Edits to a nanobody against ribosomal protein bS6

The nanobody covers a surface of small ribosomal subunit protein bS6 made up of several strands, nearby loops and a helical stretch. All structures and binding effects here are computed by a model, not measured.

Target: MKYYEIVLMIHPDKSDKVKVFISNYNRFIVEKKGKVHRTEDWGRRQLAYPIKKLQKAHYILMNIELSSNYIHEVRKKIQFDNFIIRHLIMCTTKNNITPSIMMNAVKEQQQEKRLSPVTNRSLVS

Starting nanobody: QVQLQESGGGLVQAGGSLRLSCAASGRTFSVFLVGWFRKAPGKEREFVAAIQLAGGNAYYADSVKGRFAFSRDNAKNTVYLQMNSLKPEDTAVYYCVAVTLIPGPGGGLRLLAYWGQGTQVTVSS

Backbone model:
Amino acid sequence: MKYYEIVLMIHPDKSDKVKVFISNYNRFIVEKKGKVHRTEDWGRRQLAYPIKKLQKAHYILMNIELSSNYIHEVRKKIQFDNFIIRHLIMCTTKNNITPSIMMNAVKEQQQEKRLSPVTNRSLVS
Amino acid sequence: QVQLQESGGGLVQAGGSLRLSCAASGRTFSVFLVGWFRKAPGKEREFVAAIQLAGGNAYYADSVKGRFAFSRDNAKNTVYLQMNSLKPEDTAVYYCVAVTLIPGPGGGLRLLAYWGQGTQVTVSS
Repeated sequence: MKYYEIVLMIHPDKSDKVKVFISNYNRFIVEKKGKVHRTEDWGRRQLAYPIKKLQKAHYILMNIELSSNYIHEVRKKIQFDNFIIRHLIMCTTKNNITPSIMMNAVKEQQQEKRLSPVTNRSLVS
Repeated sequence: QVQLQESGGGLVQAGGSLRLSCAASGRTFSVFLVGWFRKAPGKEREFVAAIQLAGGNAYYADSVKGRFAFSRDNAKNTVYLQMNSLKPEDTAVYYCVAVTLIPGPGGGLRLLAYWGQGTQVTVSS
């Protein structure tokens, strides 16, 4: 059994169906002998910049416990869901109370700095 | 496009208190997480604390748990880190970090971090 943190970005016009959506995912995970530890409904939030002409999206966070044998079935369900525009799945540990999103953002930023000379250059005008 | 300004650092004796501030400007409505990292000379940058803005959940590193606490002023787009019972080991440059979600490869999401310039905290014996 492993712990996963999942962020779902849902089309804002589907906000009224989010509770049914969450219930369906909860049932799917329980059917795979997993457990949903936490669901956070972040609501519709304005985007930093447009995605496919959308200015807003509805965000959901889920913390789940599931056998690694079944995480690919959850990913596949997400990928074929017409309501989900984008997603992020991160593996975490049971004892990690640090937000996985924050740690991954720092790690990705460091990696981009090493691999993208443009973002690392300092220009003196 | 988020700019962060830290303040509230300084010199304090062991056992003392400081309150760090992180004021955000720009597209602040897209920020999901705000947190603090610290960097001491000769050490790697370390996670200190983070808060999820939508739900208000706060996370603390074990080394600061019970001594540091978040608060915020949404009208000013500012989060605060109250640092109590300070120890010489807390001496570091403290960086505010704000995290947004942006489009990533393959229909996924990526994390994008914005960093402040840092504020020095020095705790003397």

Numbering is sequential along each chain, not by an antibody scheme. Edited residues are always the binder's. Each mutant is made from and compared with the working design, the best so far.

Mutant 1. V99E and L109P alter CDR3, where V99 packs against target M102 and A105, and L109 against M9, R86, H87 and L88. The mutant is predicted to engage the target less strongly than the working design. It has no reliable pose. Glutamate may bury a charge, and proline lacks the amide hydrogen that could sustain L109's backbone pairing with target H87.

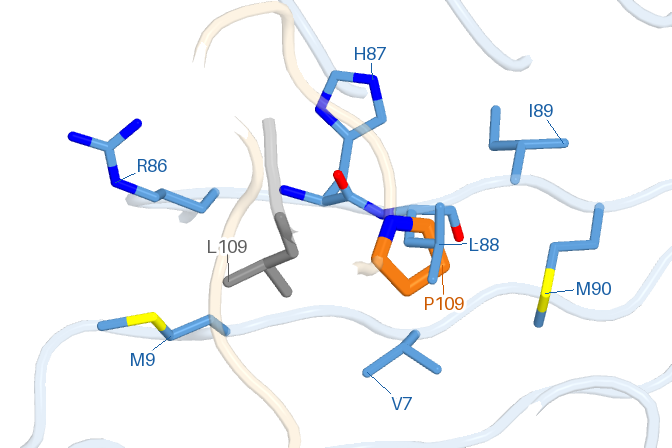
L109P near target M9, R86, H87 and L88, with the mutant laid onto the earlier pose (old side chain gray, new orange, target blue). Only one of the repeated predictions is pictured each time, with dashes for its possible hydrogen bonds; the discussion ignores those that don't recur across predictions.

Mutant 2. P103Y and G108Y replace a CDR3 proline lying against target Y49, I51 and R86, and a glycine whose backbone hydrogen-bonds to R86. The predicted binding call is a loss. The model cannot place the mutant with confidence; either ring may distort the loop.

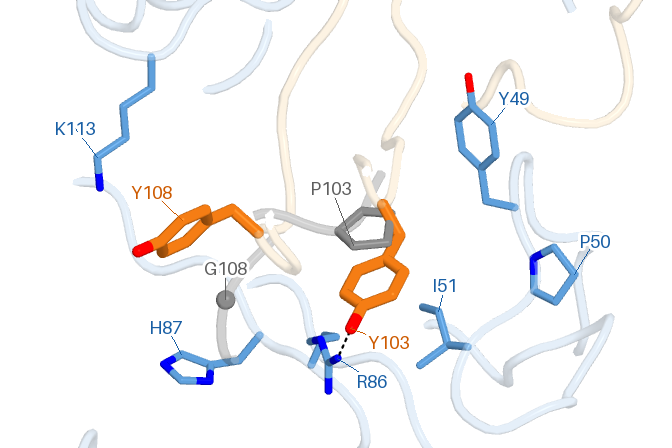
P103Y and G108Y near target Y49, I51, R86 and H87.

Mutant 3. F29G and L33F alter CDR1, where F29 rests on target Q46 and L33 on I101 and M102. The prediction is a probable improvement, and both edits are kept. G29 only grazes target R45 and Q46, while F33 packs against W42 and I101. Aromatic packing or a freer loop could be responsible.

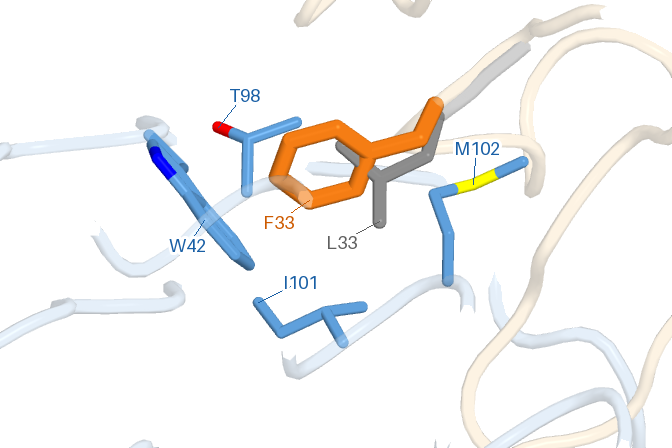
L33F near target W42, I101 and M102.

Mutant 4. G29R and G35W replace CDR1 glycines that brush target R45 and Q46, and M102, respectively. The mutant is expected to fall far short of the working design in binding. No dependable pose emerges. Tryptophan may crowd target M102, or arginine may be repelled by R45.

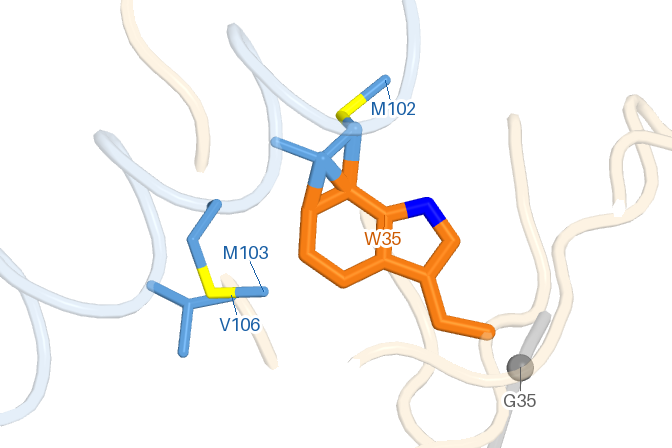
G35W near target M102, M103 and V106.

Mutant 5. G108E adds an acid in CDR3, at the glycine whose backbone bonds to target R86. The modelled interaction is strengthened, and the edit is kept. Binder E108 retains that bond, forms a salt bridge with target R75 and packs against H87, while binder G107 gains hydrogen bonds to H87. An acid appears to suit this basic patch.

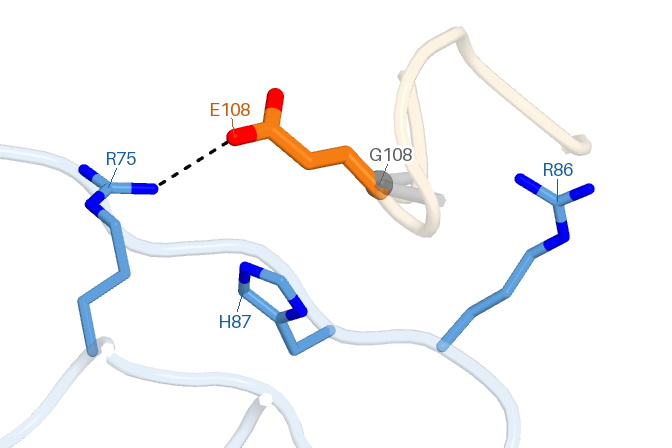
G108E near target R75, R86 and H87.

Mutant 6. Q52N and A54P change two CDR2 residues that lie against target W42. The mutant is predicted to bind about as strongly as the working design and is not adopted. N52 hydrogen-bonds to target E40 and P54 stays on W42, but binder V31 loses its bond to target R45. Gains and losses may cancel.

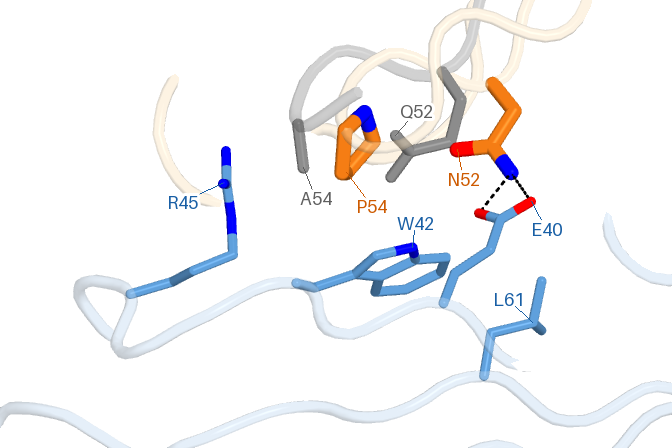
Q52N and A54P near target E40, W42 and R45.

Mutant 7. A54P, at the contact with target W42, is paired with G56D, at a CDR2 glycine with no lasting contact. The computed call is a loss of binding. P54 now only skims target R45, and D56 finds no partner, although binder L53 gains a backbone bond to R45. Aspartate may reshape the turn, drawing proline off target W42.

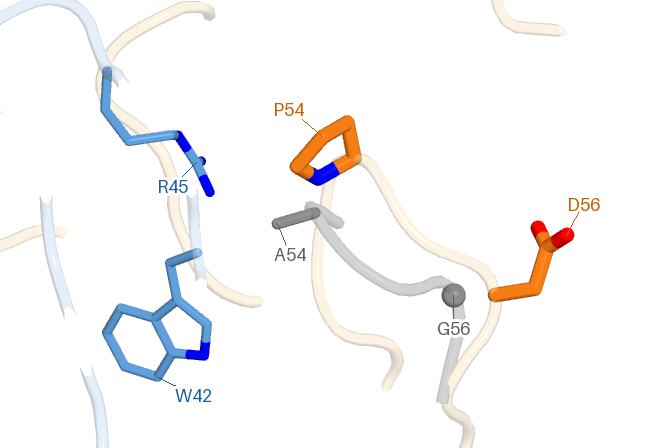
A54P and G56D near target W42 and R45.

Mutant 8. A54P, again at target W42, is paired with G55T, at another CDR2 glycine without steady contact. The model indicates a probable improvement, and both edits are kept. P54 packs against target W42 and R45, T55 lightly touches E40 and W42, and binder Q52 bonds to E40, though some contacts elsewhere lapse. Proline's effect seems to depend on its neighbours.

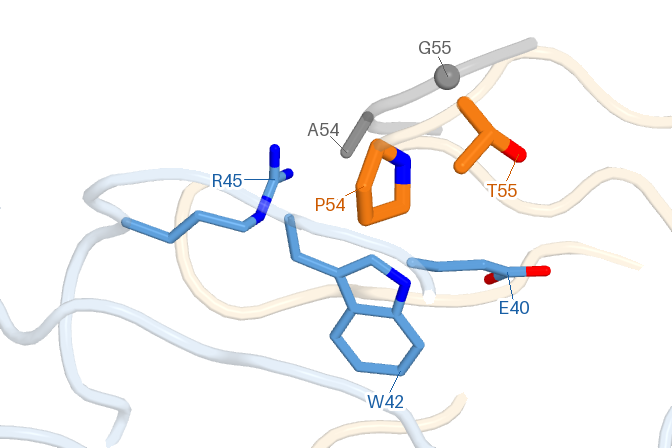
A54P and G55T near target E40, W42 and R45.

Mutant 9. G35L and T55L enlarge residues that graze target M102, and E40 and W42, respectively. Binding is expected to fall short of the working design's. Both leucines pack against those partners, but binder F37, V97 and V99 all lose target M102. L35 seems to displace established packing.

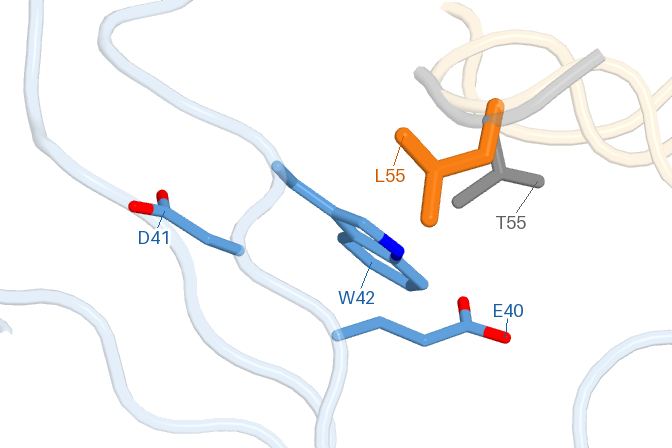
T55L near target E40 and W42.

Mutant 10. G29S changes the light contact with target R45 and Q46, and L101G removes a CDR3 side chain lying on target Y59. The predicted interaction is greatly weakened. The S29 backbone bonds to target R45, but G101 merely brushes A48, and binder P103 and G104 lose target R86. The leucine may brace CDR3.

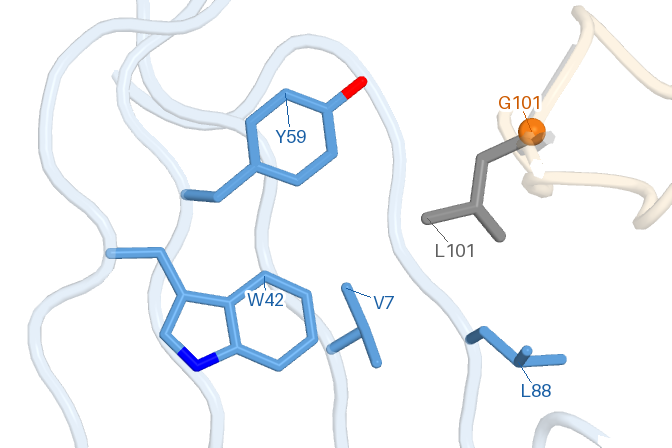
L101G near target V7, Y59 and L88.

Mutant 11. F32W enlarges a CDR1 residue contacting target W42, R45 and Y59, and L109W one contacting M9, R86 and H87. The mutant is predicted to engage the target far less strongly than the working design. Its pose is unresolved, perhaps because one or both sites cannot accommodate tryptophan.

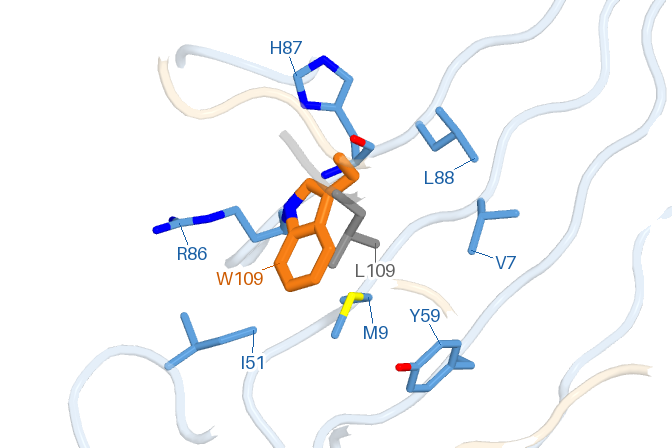
L109W near target M9, R86, H87 and L88.

Mutant 12. V34L alters a CDR1 residue just touching target M102, and Y59L a CDR2 residue resting on P99. The predicted call is essentially no change, and neither edit is kept. L34 remains marginal, while L59 packs against target T98 and P99. A nonpolar chain seems able to replace the ring.

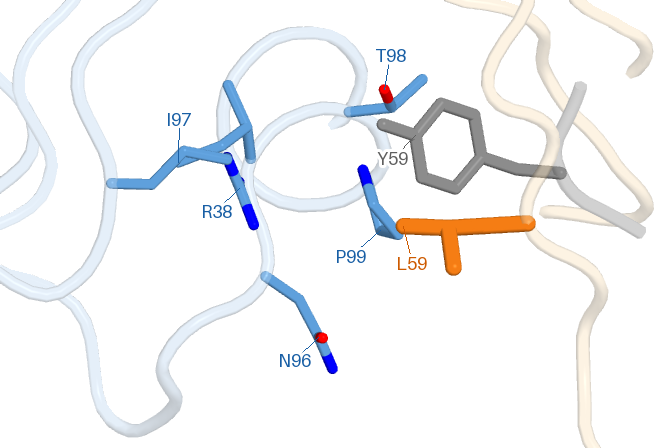
Y59L near target T98 and P99.

Mutant 13. F32I replaces the ring contacting target W42, R45 and Y59, and E108D shortens the acid paired with R75. The prediction is a probable wash, so the working design stands. I32 packs against target W42 and I101. D108 loses the salt bridge but bonds to target H87 as well as R86, which may compensate.

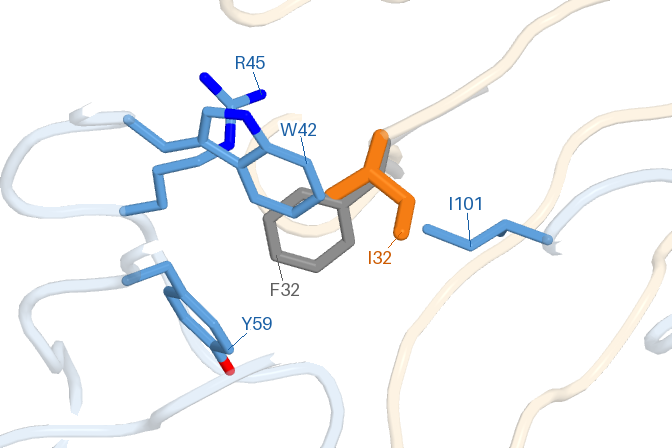
F32I near target W42, R45, Y59 and I101.

Mutant 14. S30P replaces a CDR1 serine against target A48, and L101G again removes the leucine on target Y59. Binding is expected to fall far below the working design's. The pose shifts: P30 grazes target Y59, G101 has no stable partner, and binder F32 leaves target W42 and R45. Both large losses involving L101G point to the leucine, though neither isolates it.

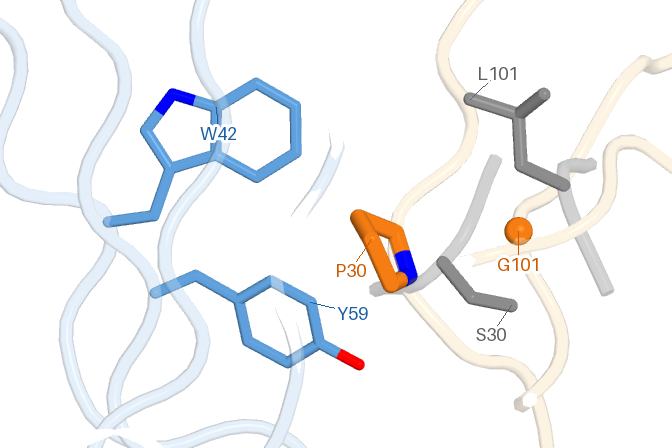
S30P and L101G near target W42 and Y59, with the old binder laid onto the new pose.

Mutant 15. F32L and F33L replace rings contacting target W42, R45 and Y59, and P99, I101 and M102, respectively. The modelled interaction is roughly preserved, and the pair is not adopted. L32 retains only target W42, while L33 keeps the same partners. Hydrophobic bulk may matter more here than aromaticity.

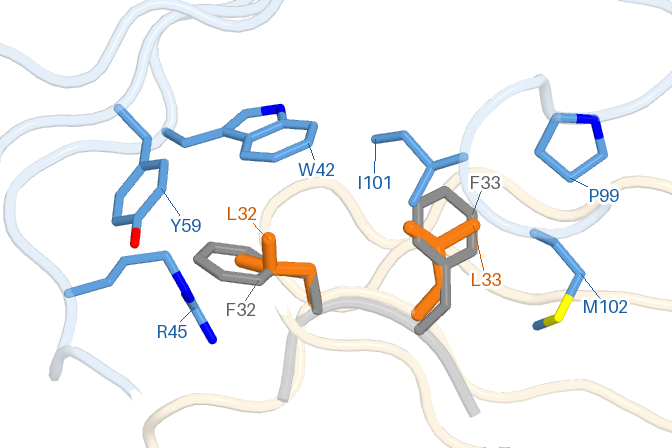
F32L and F33L near target W42, Y59, I101 and M102.

Mutant 16. F32L, at that same site, is paired with Q52N, which shortens a residue bonded to target E40 and lying on W42. The mutant is predicted to bind more strongly than the working design, and both edits are kept. L32 holds target W42 and N52 holds E40, while binder F33 regains W42 and binder R27 packs against target Q46 and A48. Each edit appeared earlier in a neutral pair, so the smaller residues may work jointly to make room around W42.

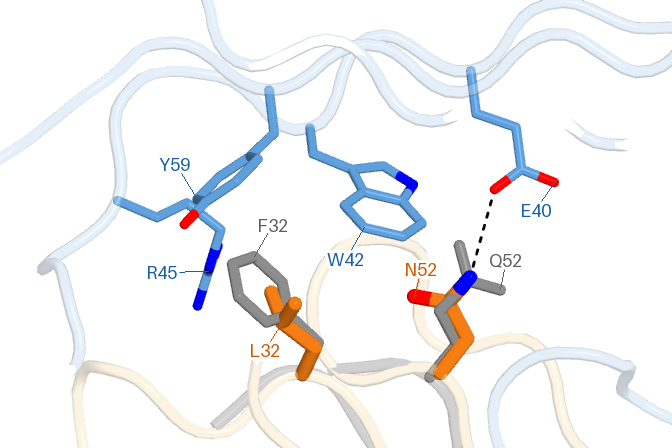
F32L and Q52N near target E40, W42, R45 and Y59.

Mutant 17. E108G removes the acid contacting target R75, R86 and H87, and L112Y changes a CDR3 residue with no regular partner. The computed binding call is a loss. G108 keeps only its backbone bond to target R86, binder G107 loses its bonds to H87, and Y112 barely reaches Q109. This largely undoes the contacts gained in mutant 5, suggesting that the missing acid is responsible.

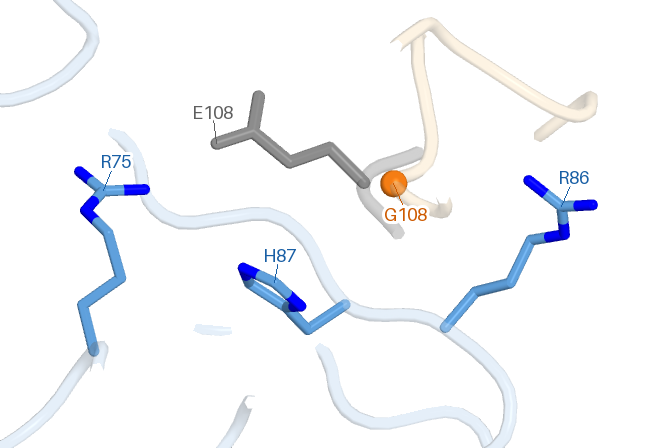
E108G near target R75, R86 and H87.

The best design overall is mutant 16, carrying F29G, F32L, L33F, Q52N, A54P, G55T and G108E. It is predicted to bind far better than the start, with a confidently modelled interface.

Final nanobody: QVQLQESGGGLVQAGGSLRLSCAASGRTGSVLFVGWFRKAPGKEREFVAAINLPTGNAYYADSVKGRFAFSRDNAKNTVYLQMNSLKPEDTAVYYCVAVTLIPGPGGELRLLAYWGQGTQVTVSS

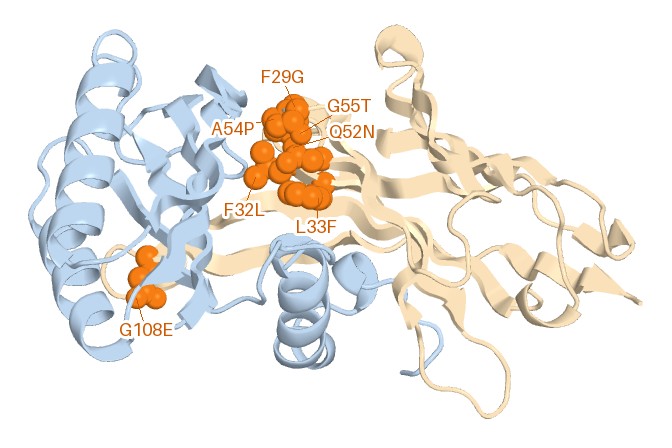
The final complex, with the target pale blue, the binder pale orange and side chains that differ from the start as orange spheres.

The predictions favor a CDR3 that pairs its backbone with the target strand at R86 and H87. An acid suits binder position 108, where glutamate reaches target R75; this is the only edit tested alone. Binder L101, P103 and L109 supply nonpolar packing against target Y59, Y49 and M9, respectively.

Around target W42 and I101, the predictions favor hydrophobic side chains at binder 32 and 33, with leucine and phenylalanine in the best design. In CDR2 they favor N52 bonding to target E40, beside P54 and T55. The target's helical M102, M103, A105 and V106 suit the nonpolar binder residues F37, F47, V97 and V99.

On the evidence of paired edits, the changes to avoid are bulk at binder 35, glycine at 101, proline or tryptophan at 109, glutamate at 99, aspartate at 56 and tyrosine at 103 or 108.